Engineer: A methionine sits on a strand of this target, a TonB C-terminal domain-containing protein from an unclassified Nitrospira.

The target is: MSDAPGSPPVDADPFAIGKSRGRFAGYSDILTASIQSKYEQPPSLPDDLEYAVMCELVLDEQGRVLEYRLLNSSGSLLFDQSALDALSKLTQVRPPPEGMDRIVTVKFFPPT

The starting 70-residue minibinder is: SSLEREIKRLKRELRGLFDYIFDNFPGDSSRAFNILMRAMRRARAEPDLAVKRRILLEGIAEMERLIRAN

How do they meet?

Analyst: That methionine, the target's Met54, lies against binder Phe22 on helix 1 and Phe33 on helix 2. Binder Asp19 forms a salt bridge with target Lys107. All structures and outcomes here are computed predictions about the interface, not measurements.

Engineer: What do the binder mutations R12E, P26L and F33N do?

Analyst: Computed binding goes down sharply, with no reliable pose. Binder Phe33 covers target Ala52, Val53, Met54 and Asn72. Losing that cover may matter, but none of the mutations is tested alone.

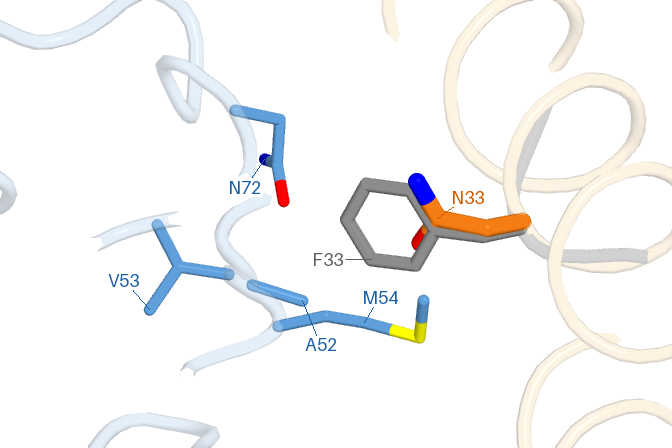
F33N overlaid on the earlier pose by target Ala52, Val53, Met54 and Asn72, with the old side chain gray, the new orange and target residues blue. In every panel, a dashed line is a polar contact in that particular model; the text goes by what most predictions agree on, which may be fewer bonds.

Engineer: And R12E and P26L with R44Y?

Analyst: Computed binding goes up, making this the running best. The pose shifts: binder Leu26 reaches target Thr105, Glu12 lacks the arginine's contact with target Leu49, and Tyr44 rests against target Asp48, replacing a salt bridge to Glu50. Added nonpolar contact may outweigh those losses.

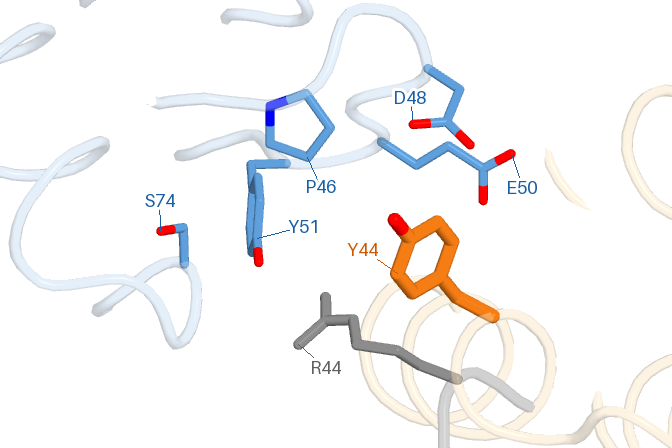
R44Y near target Pro46, Asp48, Glu50 and Tyr51.

Engineer: From there, what about S30V, F33N and Y44R?

Analyst: The result is a large drop in computed binding and no dependable placement. Binder Ser30 only grazes target Met54, so removing the rings at 33 and 44 seems the likelier cost.

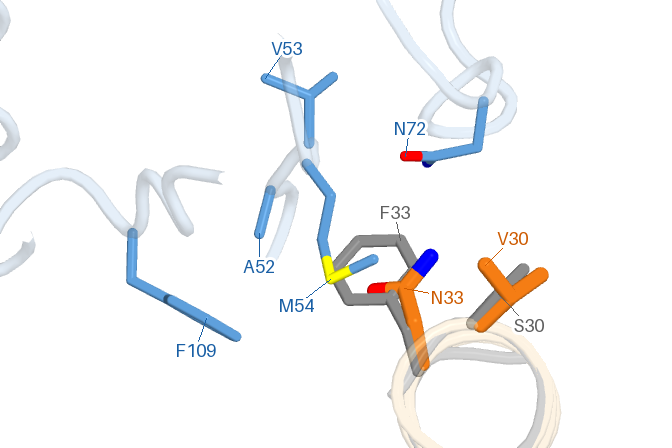
F33N and S30V overlaid on the earlier pose, by target Met54 and Asn72.

Engineer: R15N, F18M and L36M?

Analyst: Computed binding goes far down, and the pose is uncertain. All three original side chains touch target Phe109, and binder Phe18 also meets target Met54 and Lys107. Flexible methionine may replace that flat ring poorly.

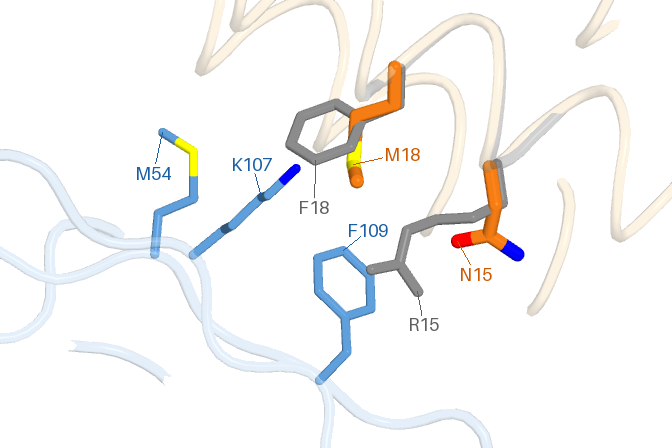
F18M and R15N overlaid on the earlier pose, by target Met54, Lys107 and Phe109.

Engineer: How about F18P, F25M and N70K?

Analyst: Down goes computed binding, steeply, without a credible pose. Binder positions 25 and 70 have little or no target contact. Proline at 18 removes an interface ring and probably disrupts helix 1.

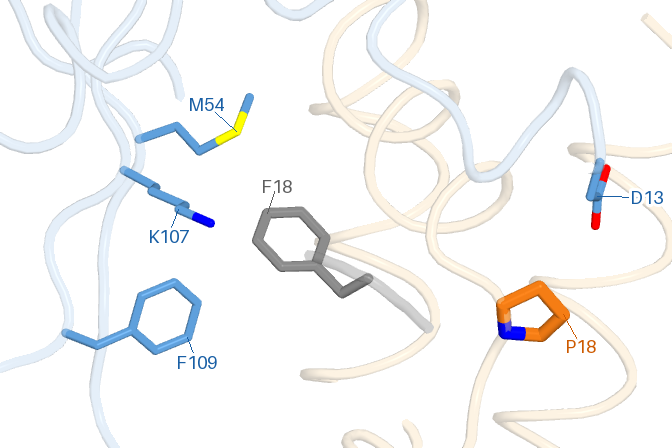
F18P overlaid on the earlier pose, by target Met54, Lys107 and Phe109.

Engineer: What happens with K11S, D19E and Y20N?

Analyst: Computed binding falls heavily, leaving the placement unclear. Glutamate keeps binder Asp19's charge, but its length may not suit the bridge to target Lys107. Binder Tyr20, which lies against target Phe15 and hydrogen-bonds to its backbone, is also gone.

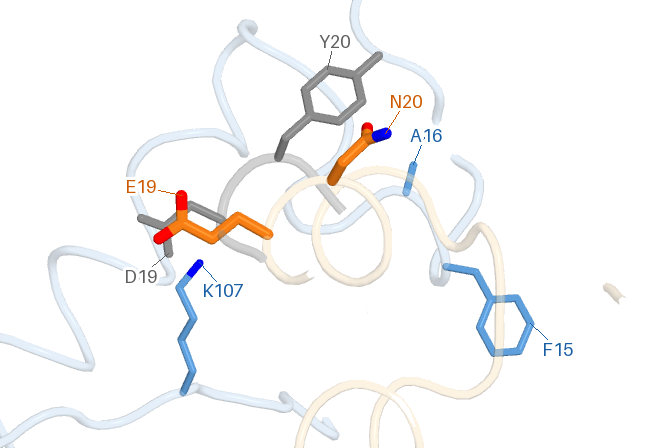
D19E and Y20N near target Phe15, Ala16 and Lys107.

Engineer: F33N together with L36F?

Analyst: Computed binding goes down a long way, and no convincing pose emerges. Binder Phe33 and Leu36 both touch target Phe109. In this background, a ring at 36 apparently cannot compensate for the one removed at 33.

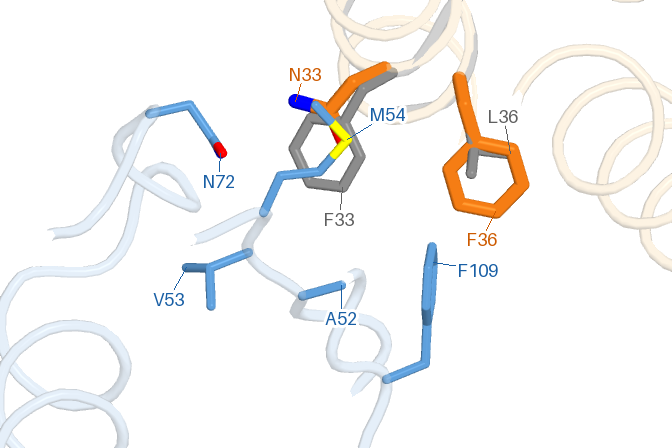
F33N and L36F overlaid on the earlier pose, by target Ala52, Met54 and Phe109.

Engineer: D19N, F22V and Y44L?

Analyst: A steep loss of computed binding follows, with no settled pose. Binder Asn19 lacks the charge to bridge to target Lys107, and valine is probably too short to span target Met54, Thr105, Val106 and Lys107 as Phe22 does.

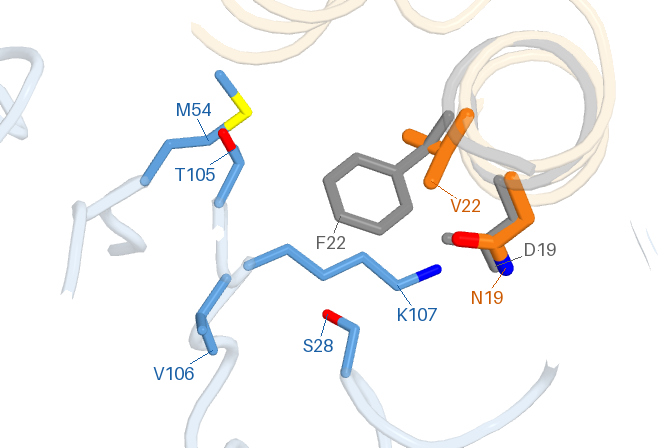
F22V and D19N overlaid on the earlier pose, by target Met54, Thr105 and Lys107.

Engineer: Suppose R68A accompanies F33N and L36F?

Analyst: Computed binding again goes far down, with the pose unresolved. Binder Arg68, on helix 3, has no lasting target contact, and removing it does not rescue the pair.

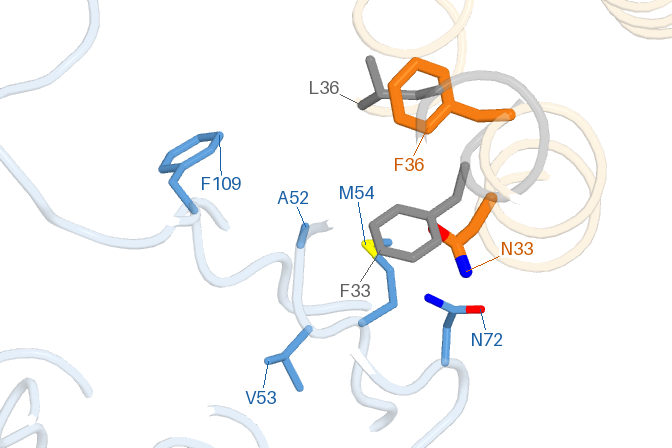
F33N and L36F near target Ala52, Met54, Asn72 and Phe109.

Engineer: What of E12R, F25K and Y44R?

Analyst: Computed binding goes down, though less drastically. Binder Arg44 regains its salt bridge with target Glu50, but the pose shifts, parting binder Leu26 from target Thr105 and binder Phe33 from target Phe109. The recovered charge pairing evidently does not offset the other changes.

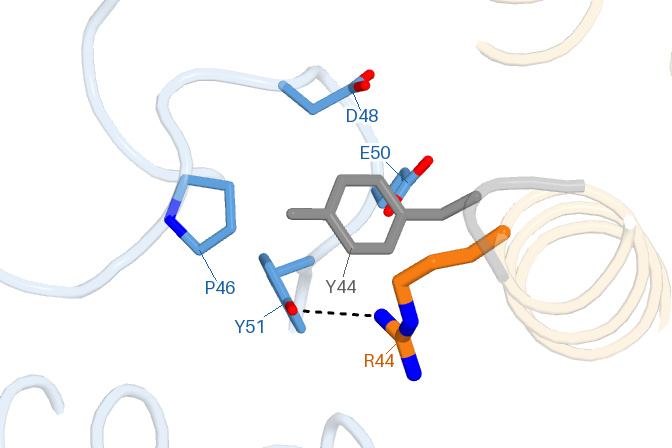
Y44R near target Pro46, Asp48, Glu50 and Tyr51.

Engineer: F18Q with Y44L?

Analyst: That sends computed binding far down, with no trustworthy pose. Polar glutamine likely fits poorly where binder Phe18 meets target Met54 and Phe109, although losing binder Tyr44 against target Asp48 could contribute.

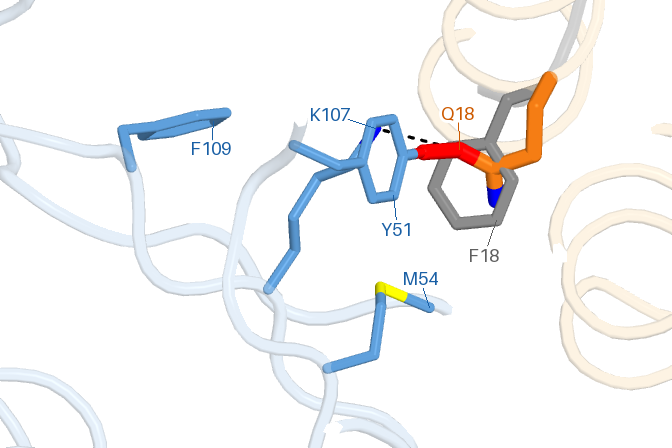
F18Q near target Met54, Lys107 and Phe109.

Engineer: And Y20M, D23N and N70F?

Analyst: Computed binding drops sharply, and the placement is unreliable. Binder Asp23 only brushes the target, and Asn70 has no steady contact. Suspicion falls on binder Tyr20, since methionine cannot reproduce its hydroxyl's hydrogen bonding near target Phe15.

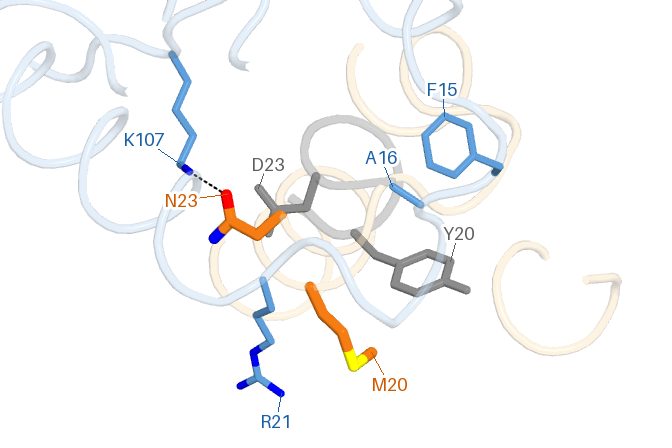
D23N and Y20M near target Phe15, Arg21 and Lys107.

Engineer: L36F, M37V and R41A?

Analyst: Computed binding goes down greatly, without a clear pose. Binder Met37 and Arg41 reach target Ala52 and Tyr51, respectively. Shorter side chains may miss that loop, and branched valine is a poor helix former.

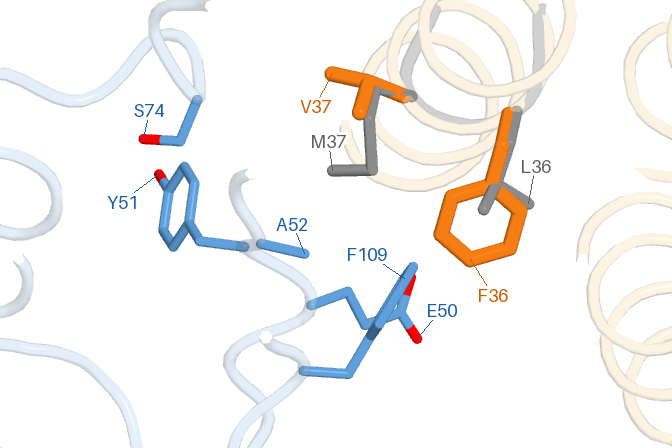
L36F and M37V overlaid on the earlier pose, by target Tyr51, Ala52 and Phe109.

Engineer: What about S30Q, R38D and L57Q?

Analyst: Computed binding goes up, and all three carry into the running best. Binder Gln30 lies against target Met54, which serine hardly reaches, while binder positions 38 and 57 still lack steady contact. Binder Leu26 leaves target Thr105, and binder Phe33 leaves target Phe109. Glutamine's reach may help, but the contacts only partly explain the gain.

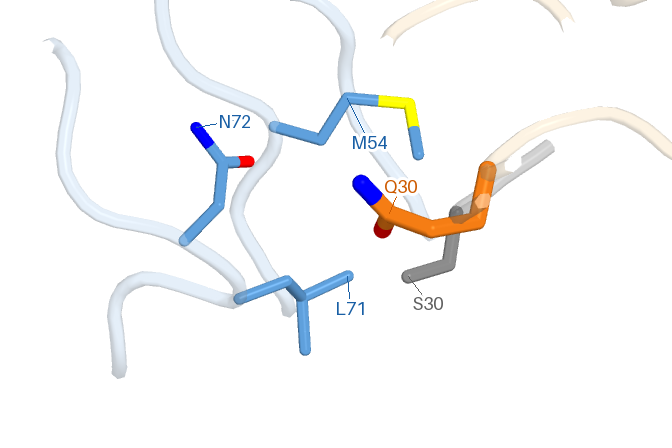
S30Q near target Met54, Leu71 and Asn72.

Engineer: On that design, F22Y, L26Y and F33V?

Analyst: The variant's computed binding goes far down, with no firm pose. Binder Phe22 and Phe33 both meet target Met54, and Leu26 now touches target Lys19 and Arg21. Bulkier residues at 22 and 26 may crowd their sites, while valine covers less at 33.

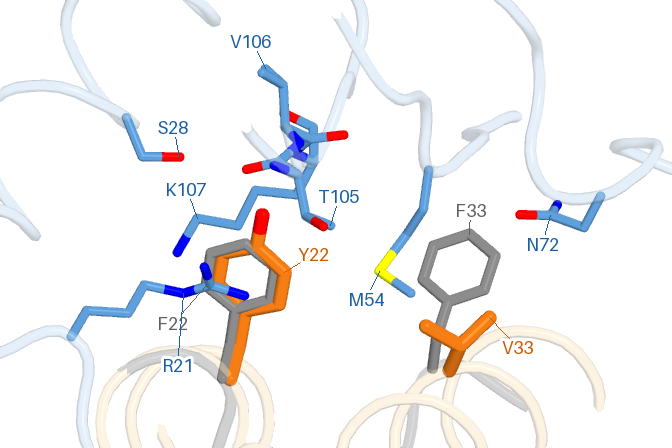
F22Y and F33V overlaid on the earlier pose, by target Arg21, Met54 and Thr105.

Engineer: S29A, F33K and L36E?

Analyst: Computed binding plunges, and the pose is doubtful. Binder Ser29 makes only glancing contact. The other mutations put charges where the binder meets target Ala52, Met54 and Phe109, and burying them is probably costly.

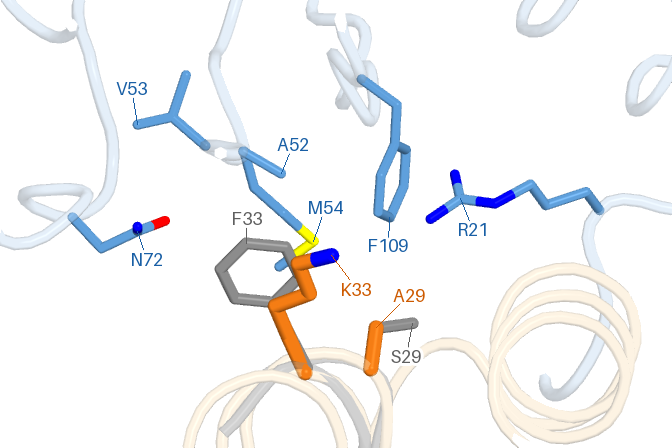
F33K and S29A overlaid on the earlier pose, by target Arg21, Ala52 and Met54.

Engineer: N24L, M37V and R41S?

Analyst: Computed binding goes down substantially, leaving no reliable placement. Binder Met37 touches target Tyr51 and Ala52, while Arg41 hydrogen-bonds to target Ser74's backbone. Shortening both again looks harmful, though their effects are not separated.

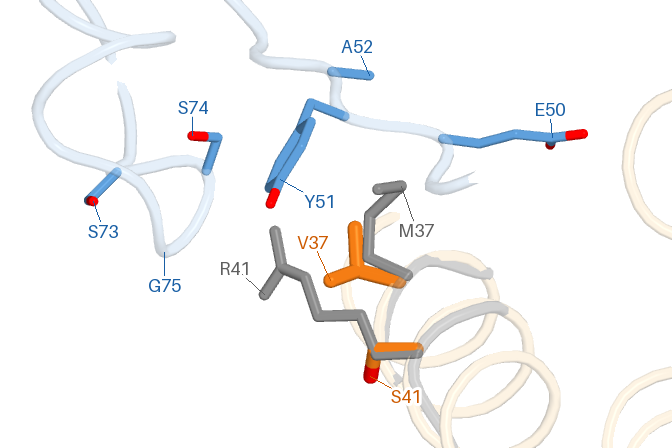
M37V and R41S overlaid on the earlier pose, by target Tyr51, Ala52 and Ser74.

Engineer: And F33N with L36F on this running best?

Analyst: Computed binding goes up, so both are kept. In a shifted pose, binder Asn33 hydrogen-bonds to the backbone of target Ala52 and Val53, which phenylalanine's ring cannot do. Binder Phe36 meets target Glu50 and Ala52, whereas leucine touches Phe109. Binder Gln30 gains target Leu71 and Leu26 regains target Thr105, though Tyr44 loses a hydrogen bond to target Asp48. The same pair fares badly without S30Q, R38D and L57Q, so its benefit depends on something in that set.

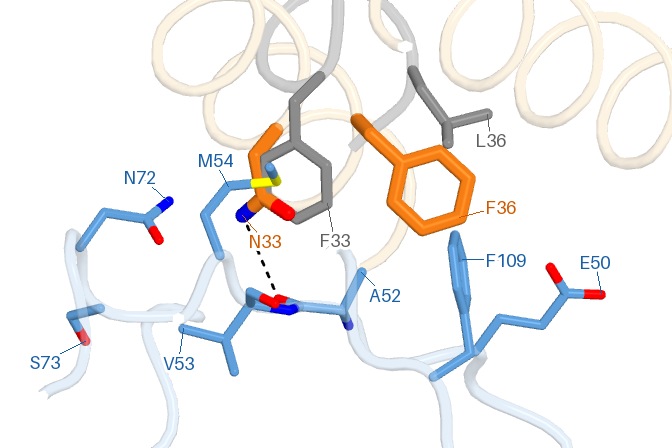
F33N and L36F near target Glu50, Ala52, Val53 and Met54.

Engineer: Which design is best overall?

Analyst: This last variant, with a confidently modelled interface and computed binding far above the start. It carries R12E, P26L, S30Q, F33N, L36F, R38D, R44Y and L57Q.

Its sequence is: SSLEREIKRLKEELRGLFDYIFDNFLGDSQRANNIFMDAMRRAYAEPDLAVKRRILQEGIAEMERLIRAN

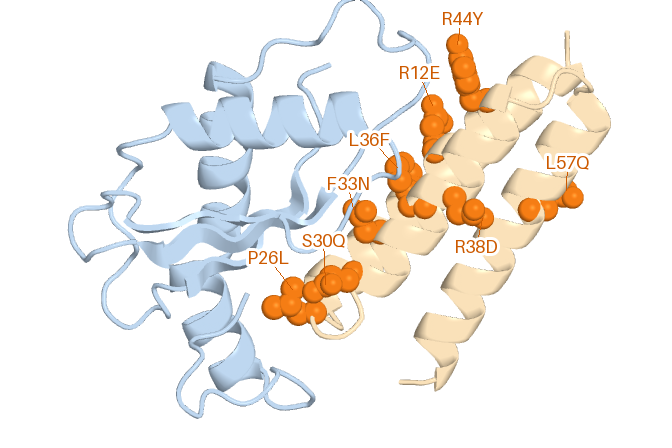
The final complex, with the target pale blue, the binder pale orange and side chains that differ from the start as orange spheres.

Engineer: What does this target want from a binder?

Analyst: The predictions favor phenylalanines at binder positions 18 and 22 over target Met54 and Lys107, flanked by Leu26 on target Thr105 and Gln30 on target Met54 and Leu71. They favor binder Asp19 opposite target Lys107, and binder Arg15 opposite target Glu50.

Along helix 2, they favor Asn33 bonding to the target backbone, with Phe36 beside it, but only in the background containing Gln30, Asp38 and Gln57. Otherwise Phe33 does better. Long binder side chains, Met37 and Arg41, reach the target loops at Tyr51 and Ser74, and binder Tyr44 covers target Pro46, Asp48 and Leu49.

They disfavor variants that replace binder Phe18, Asp19, Tyr20 or Phe22, shorten 37 and 41, or put charges at 33 and 36. Those mutations all come in groups, so the warnings are firmer for the combinations than for any single position.